# Nanobody design against the bacterial RNA-binding protein KhpA

Target, KhpA: MTDPVTVDSPGRAFLQYVLEAIVEDHDVLFVEASTDDLGVLLTVRVSARDMGKLIGKGGQTVRALRTLIRVIGGNVHQRVNLKILEPE

Starting nanobody, numbered sequentially along its chain: QWQLVESGGGLVQAGGSLRLSCTASGFGSGADLIGWYRQTAGNEREWVAFIFRNGVTSYADSVKGRFTISRDNAKNTVYLQMNSLKPEDTAVYYCAAYGFDDDIVSWGQGTPVTVSS

This is the structural model for those sequences.
Amino acid sequence: MTDPVTVDSPGRAFLQYVLEAIVEDHDVLFVEASTDDLGVLLTVRVSARDMGKLIGKGGQTVRALRTLIRVIGGNVHQRVNLKILEPE
Amino acid sequence: QWQLVESGGGLVQAGGSLRLSCTASGFGSGADLIGWYRQTAGNEREWVAFIFRNGVTSYADSVKGRFTISRDNAKNTVYLQMNSLKPEDTAVYYCAAYGFDDDIVSWGQGTPVTVSS
């Protein structure tokens, strides 16, 4: 049995928490971490109707999230990047 | 990067209809979404409707059922059909394009819409 997710990637839980607080479609919300030698990639999908909440006016919300996950990663000496998927 | 030009705004009576157009030039194929925002005096711009590269659409609750967004890729043009207009829809409407990977937002200059009671 592989360890399912006992040690969370930097920024993933933070991103999950914030997005659960702002989206309406929790069943669609998806946050996945992948890690390689260069760092952590947090991949996000929200419903089409919640995309405006994720992006924010003029991109301000998603830009703030990228900033904060980078700070979180910096505390543990890892690069953390955000990728947004198109809604289904 | 993208240059966006809106047209189709004007004065219309409540209950009427308008169709806005947004024509993109430059690297419009790079945008992950194109959509419409609107702004009243003294307020921040609010989103109205989006259309994504894959064709999925999304609408603000205040316009659902009344507004329809569509795209003509051959003309690099996005349309907003606005039906059953209300005085509350009075705003300057802006077309915007957004790229997810680089957080680039491009705006048009806006097209004013006035809905009289």

All structures and binding outcomes here are computed predictions, not measurements.

## The CDR loops

Problem: Round 1 makes the nanobody edits Thr57Ser in CDR2 and Asp103Ala in CDR3. What happens to computed binding?

Solution: It goes down sharply, and the starting design remains the parent sequence. Asp103 forms a salt bridge with target Arg66, whereas Thr57 only grazes target Ala48. The variant cannot be placed reliably. Losing the charge is the likelier cause, but neither edit is tested alone.

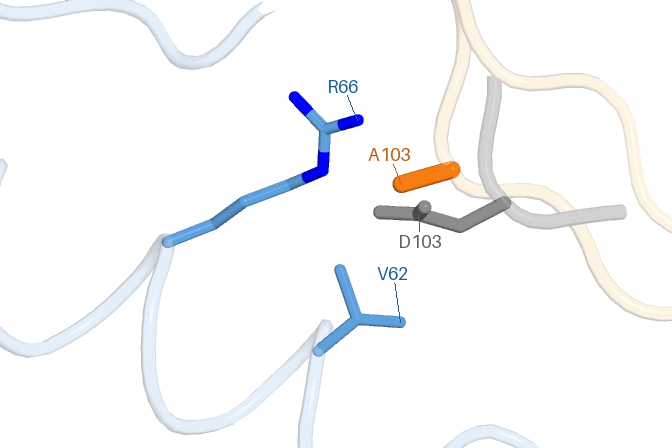
Asp103Ala near target Val62 and Arg66, with the old side chain gray, the new one orange and target residues blue. These views use one predicted model apiece and draw its polar contacts as dashes; the discussion ignores those that don't recur across predictions.

Problem: How does Phe52Asn, in CDR2, fare in round 2?

Solution: Predicted affinity is far lower. Phe52 rests against target Met51 and Pro87, and with asparagine no convincing binding mode emerges. A small polar amide probably cannot replace a ring on this nonpolar surface.

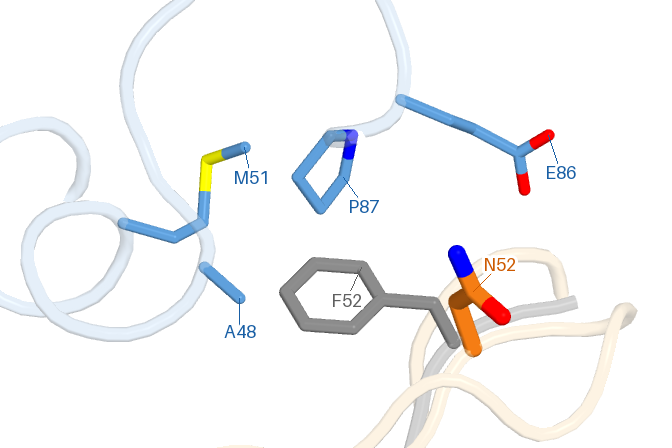
Phe52Asn, overlaid on the earlier design's pose, near target Met51 and Pro87.

Problem: Round 3 pairs Asp32Lys in CDR1 with Tyr98Trp in CDR3. What follows?

Solution: The pair is expected to hurt. In the parent sequence, Asp32 lies near the like-charged target Glu86, and Tyr98 contacts target Ile55. Lysine could relieve the repulsion and tryptophan may be too bulky, but the variant's placement is too uncertain to tell.

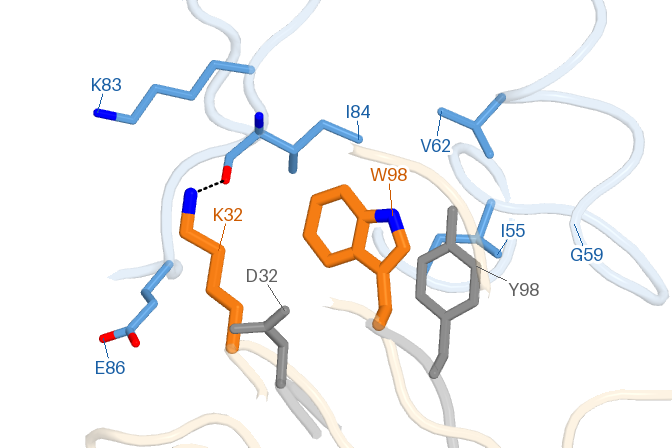
Asp32Lys and Tyr98Trp near target Ile55, Val62 and Glu86.

Problem: What do Asp32Asn and Tyr98Phe do in round 4?

Solution: The modelled interface improves, and both edits enter the parent sequence. Asn32 removes the negative charge beside target Glu86, which it only brushes. Phe98 sheds a hydroxyl and stays against target Ile55. Nanobody Asp103 also gains packing with target Val62 and Arg63, plus a backbone hydrogen bond to Arg63. This round alone cannot divide the credit.

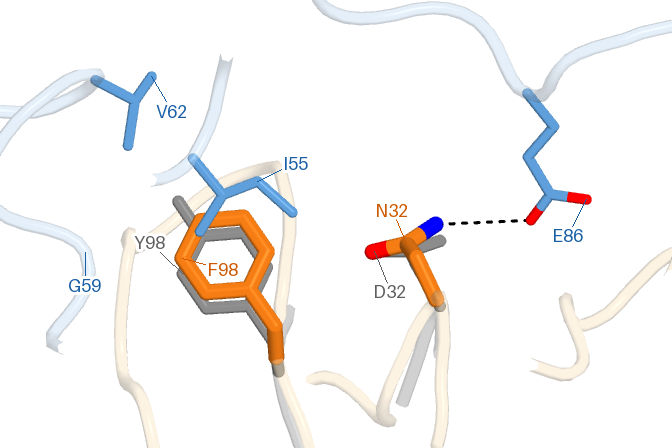
Asp32Asn and Tyr98Phe near target Ile55, Val62 and Glu86.

Problem: Round 5 tries Asn32His. Which way does computed binding move?

Solution: It goes down, so Asn32 stays. His32 hydrogen-bonds to target Glu86, and nanobody Leu33 and Trp107 gain contacts, but Phe52 loses target Ala48 and Asp103 loses target Val62. Accommodating the larger ring may cost more than the new bond returns.

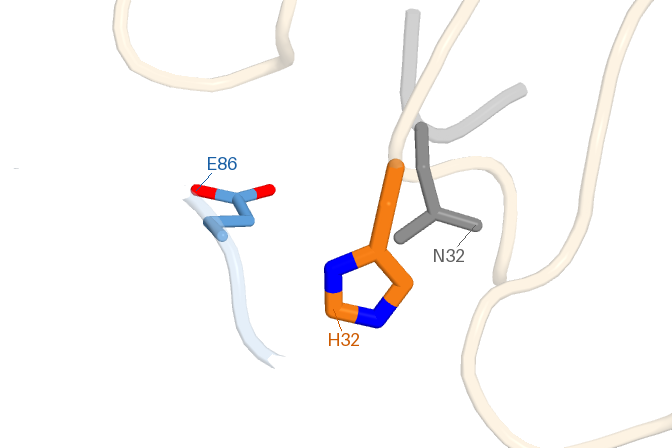
Asn32His beside target Glu86.

Problem: What comes of combining Ser58Gln in CDR2 with Phe98Leu in round 6?

Solution: The combination is predicted to destabilize the complex severely. Ser58 sits against target Ala48 and hydrogen-bonds to the backbone of target Arg49, while Phe98 covers target Ile55. The variant has no dependable pose. The longer glutamine, the missing ring or both could be responsible.

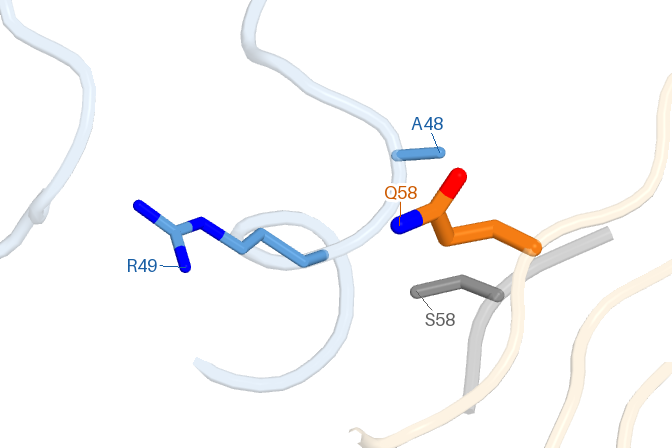
Ser58Gln beside target Ala48 and Arg49.

## Around target Ile55 and Glu86

Problem: Round 7 restores tyrosine with Phe98Tyr. Does the hydroxyl matter?

Solution: Yes, predicted affinity is lower. Tyr98 keeps target Ile55 and reaches target Val62, which nanobody Asp103 no longer touches. A polar hydroxyl probably suits these nonpolar neighbours poorly. The reversal indicates that Tyr98Phe contributes to the gain in round 4.

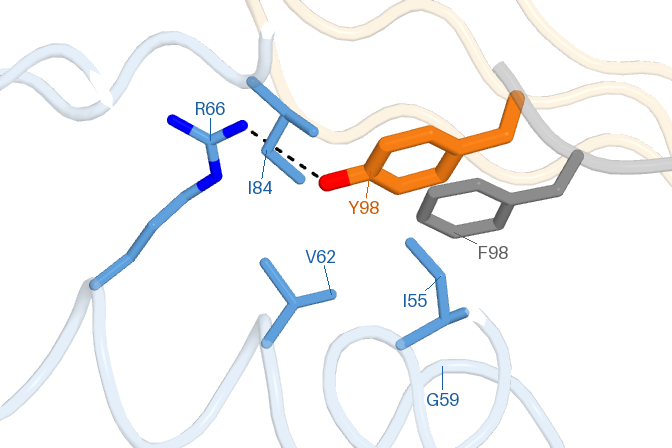
Phe98Tyr near target Ile55, Val62 and Ile84.

Problem: What is the effect of Val105Phe, in CDR3, in round 8?

Solution: Computed binding goes up greatly, and Phe105 joins the parent sequence. Valine meets only target Gly58, whereas phenylalanine spans Ile55, Gly58 and Gly59. Glycines leave their backbone exposed, plausibly offering a shelf for a flat ring. The gain comes even though nanobody Asn54 loses its backbone hydrogen bond to target Glu86 and Asp103 loses target Val62.

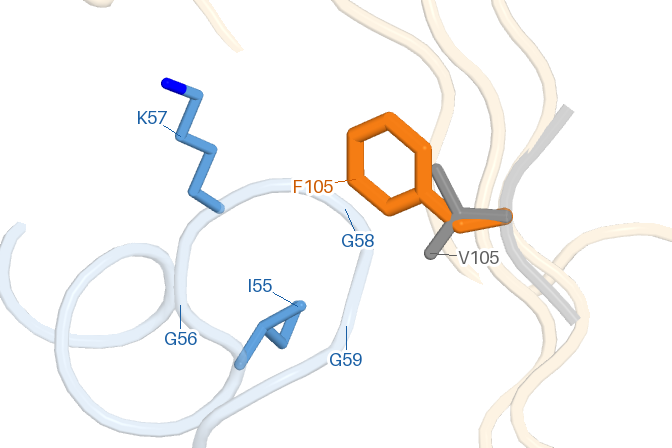
Val105Phe beside the target stretch from Ile55 to Gly59.

Problem: Round 9 introduces Arg53Ser in CDR2. How does the design respond?

Solution: Predicted affinity is essentially unchanged, and the parent sequence keeps Arg53. Arginine scarcely reaches target Glu86, while serine hydrogen-bonds to it, and neighbouring Asn54 gains such bonds too. These may merely replace bonds to water.

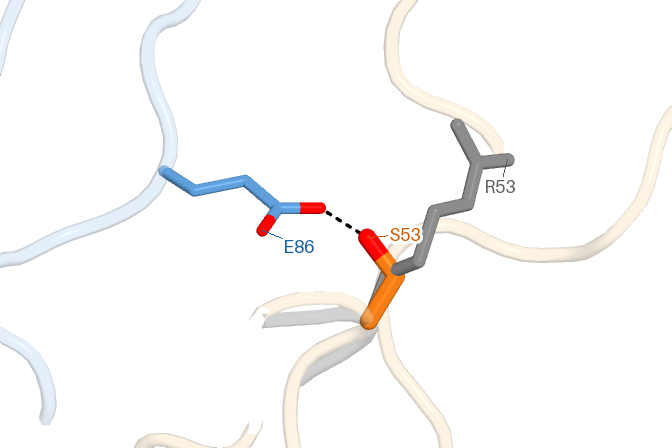
Arg53Ser beside target Glu86.

Problem: What happens with Phe105Leu in round 10?

Solution: The modelled interface deteriorates. Leucine retains target Gly58 but gives up Ile55 and Gly59. The Asn54 and Asp103 contacts lost in round 8 return without compensating, suggesting that the ring's broad face matters beyond hydrophobicity alone.

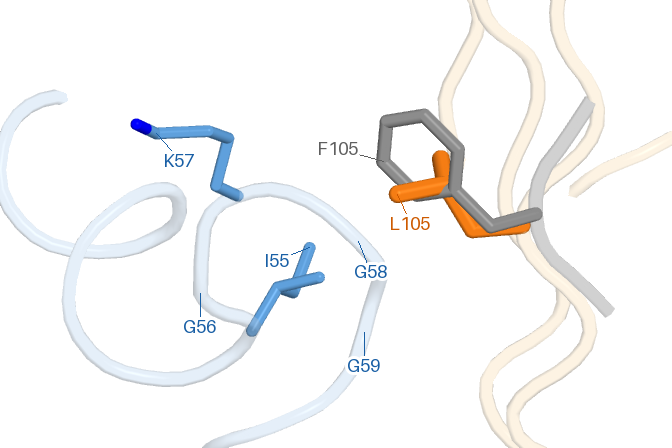
Phe105Leu near target Ile55, Gly58 and Gly59.

## CDR2 against target Ala48 and Arg49

Problem: Round 11 makes the edit Ser58Trp. Is it expected to help or hurt?

Solution: It is expected to hurt. Tryptophan lies against target Ala48 and Arg49 but lacks serine's hydrogen bond. Nanobody Trp47 loses target Arg49, and Phe50 trades target Gly52 for Ala48. The bulky ring seems to disturb its neighbours' fit.

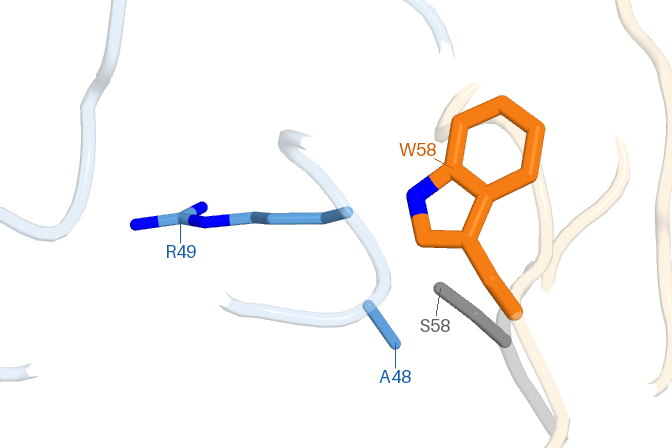
Ser58Trp beside target Ala48 and Arg49.

Problem: How do Phe52Ile and Ser58Arg fare together in round 12?

Solution: Computed binding goes down steeply. Ile52 keeps target Pro87 and gains Glu86, but abandons Ala48 and Met51. Arg58 touches target Ala48 and Arg49 without serine's hydrogen bond, and Trp47 and Phe50 suffer the same losses as in round 11. Ring loss, crowding and repulsion from target Arg49 could all contribute.

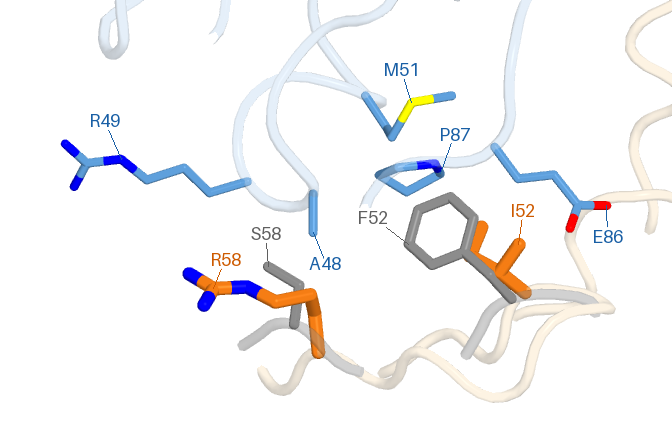
Phe52Ile and Ser58Arg near target Ala48, Arg49, Met51 and Pro87.

Problem: What does Ser58Ala do in round 13?

Solution: It is predicted to stabilize the complex and is carried forward. Alanine gives up the hydrogen bond to the backbone of target Arg49 and nestles against that residue and Ala48. Since the bond is dispensable, bulk is the likelier trouble with tryptophan.

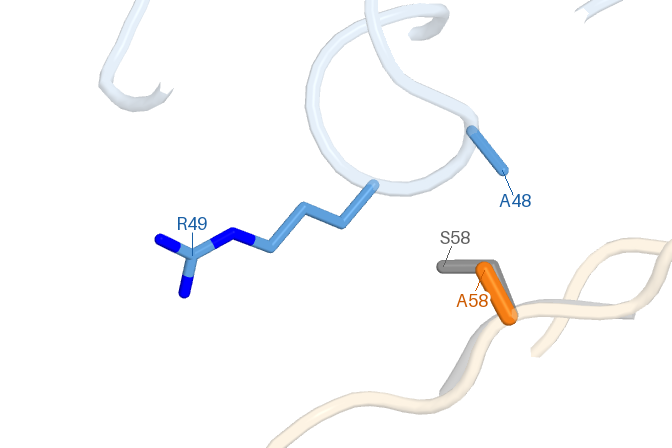
Ser58Ala beside target Ala48 and Arg49.

## CDR3 and the target's nonpolar surface

Problem: Round 14 tries Phe98Met. How does a flexible nonpolar side chain compare?

Solution: Predicted affinity is much lower. Phe98 now contacts both target Ile55 and Val62, while methionine keeps only Ile55. Nanobody Asp103 also loses its backbone hydrogen bond to target Arg63. A rigid ring probably fills this space better.

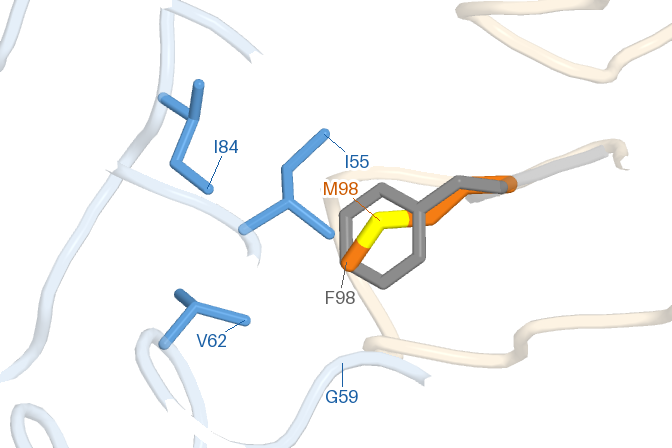
Phe98Met near target Ile55, Val62 and Ile84.

Problem: And what about Phe98Gln in round 15?

Solution: The modelled interface deteriorates badly. The ring against target Ile55 and Val62 is gone, and no trustworthy pose remains. Burying a polar amide there is presumably costly.

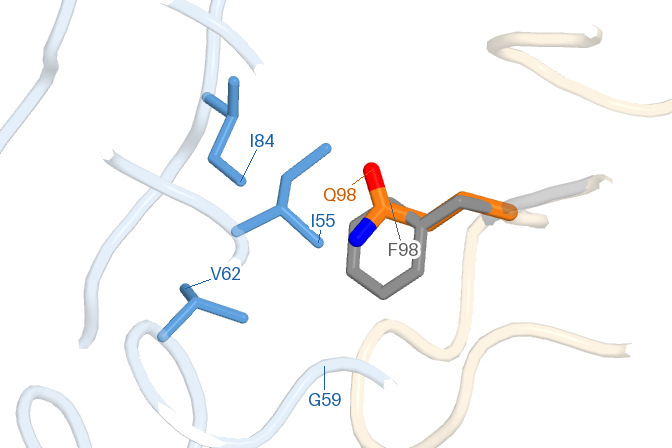
Phe98Gln, overlaid on the earlier design's pose, near target Ile55 and Val62.

Problem: Round 16 combines Phe100Val and Phe105Tyr, both in CDR3. What results?

Solution: The pair is expected to hurt greatly. Phe100 spreads across target Met51, Ile84, Leu85 and Glu86, with a backbone hydrogen bond to Arg66, while Phe105 covers target Ile55 and Gly58. The variant's position is unresolved. Valine may be too small, but tyrosine's hydroxyl could also be at fault.

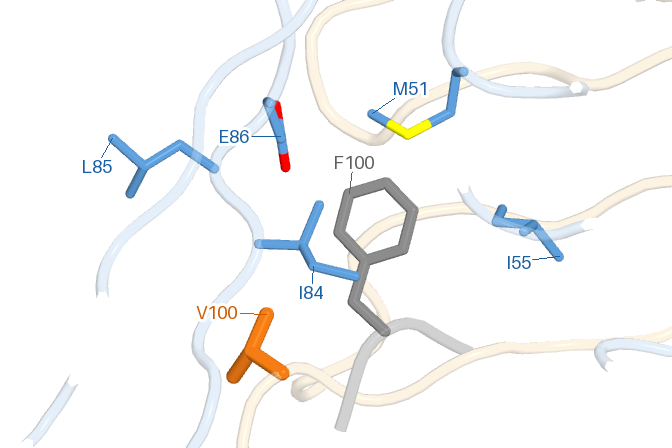
Phe100Val near target Met51, Ile84, Leu85 and Glu86.

## The whole interface

The best design comes from round 13 and carries Asp32Asn, Ser58Ala, Tyr98Phe and Val105Phe. Its predicted affinity is far higher than that of the starting nanobody.

Final sequence: QWQLVESGGGLVQAGGSLRLSCTASGFGSGANLIGWYRQTAGNEREWVAFIFRNGVTAYADSVKGRFTISRDNAKNTVYLQMNSLKPEDTAVYYCAAFGFDDDIFSWGQGTPVTVSS

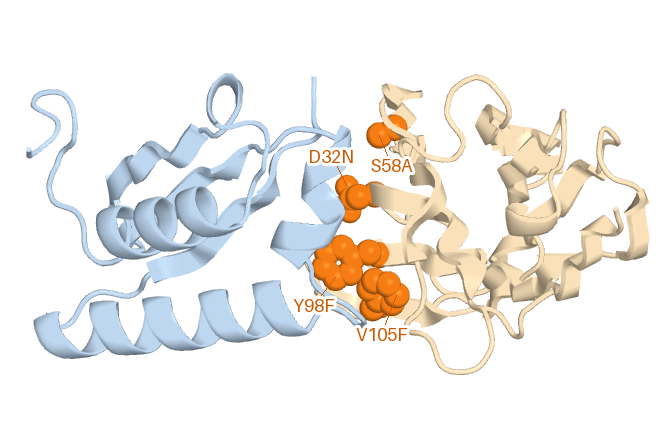
The final complex, with the target pale blue, the nanobody pale orange and side chains that differ from the start as orange spheres.

Against KhpA, the predictions favor phenylalanine rings on nonpolar and glycine-rich surfaces: Phe52 on target Ala48, Met51 and Pro87, Phe98 on target Ile55 and Val62, and Phe105 on target Ile55 and Gly58. Phe100 and the Asp103 salt bridge to target Arg66 also look worth keeping, though each is changed only alongside another edit. The salt bridge from framework Glu44 to target Lys57 is present but untested.

Around these rings, the predictions favor a small alanine at nanobody position 58 and a neutral asparagine at 32, which hydrogen-bonds to target Glu86 in the final model. Position 53 accepts arginine or serine. They disfavor bulk at 58, histidine at 32, a hydroxyl at 98, and removal of the ring at 52, 98 or 105. Extra hydrogen bonds to target Glu86 are not enough to raise predicted affinity.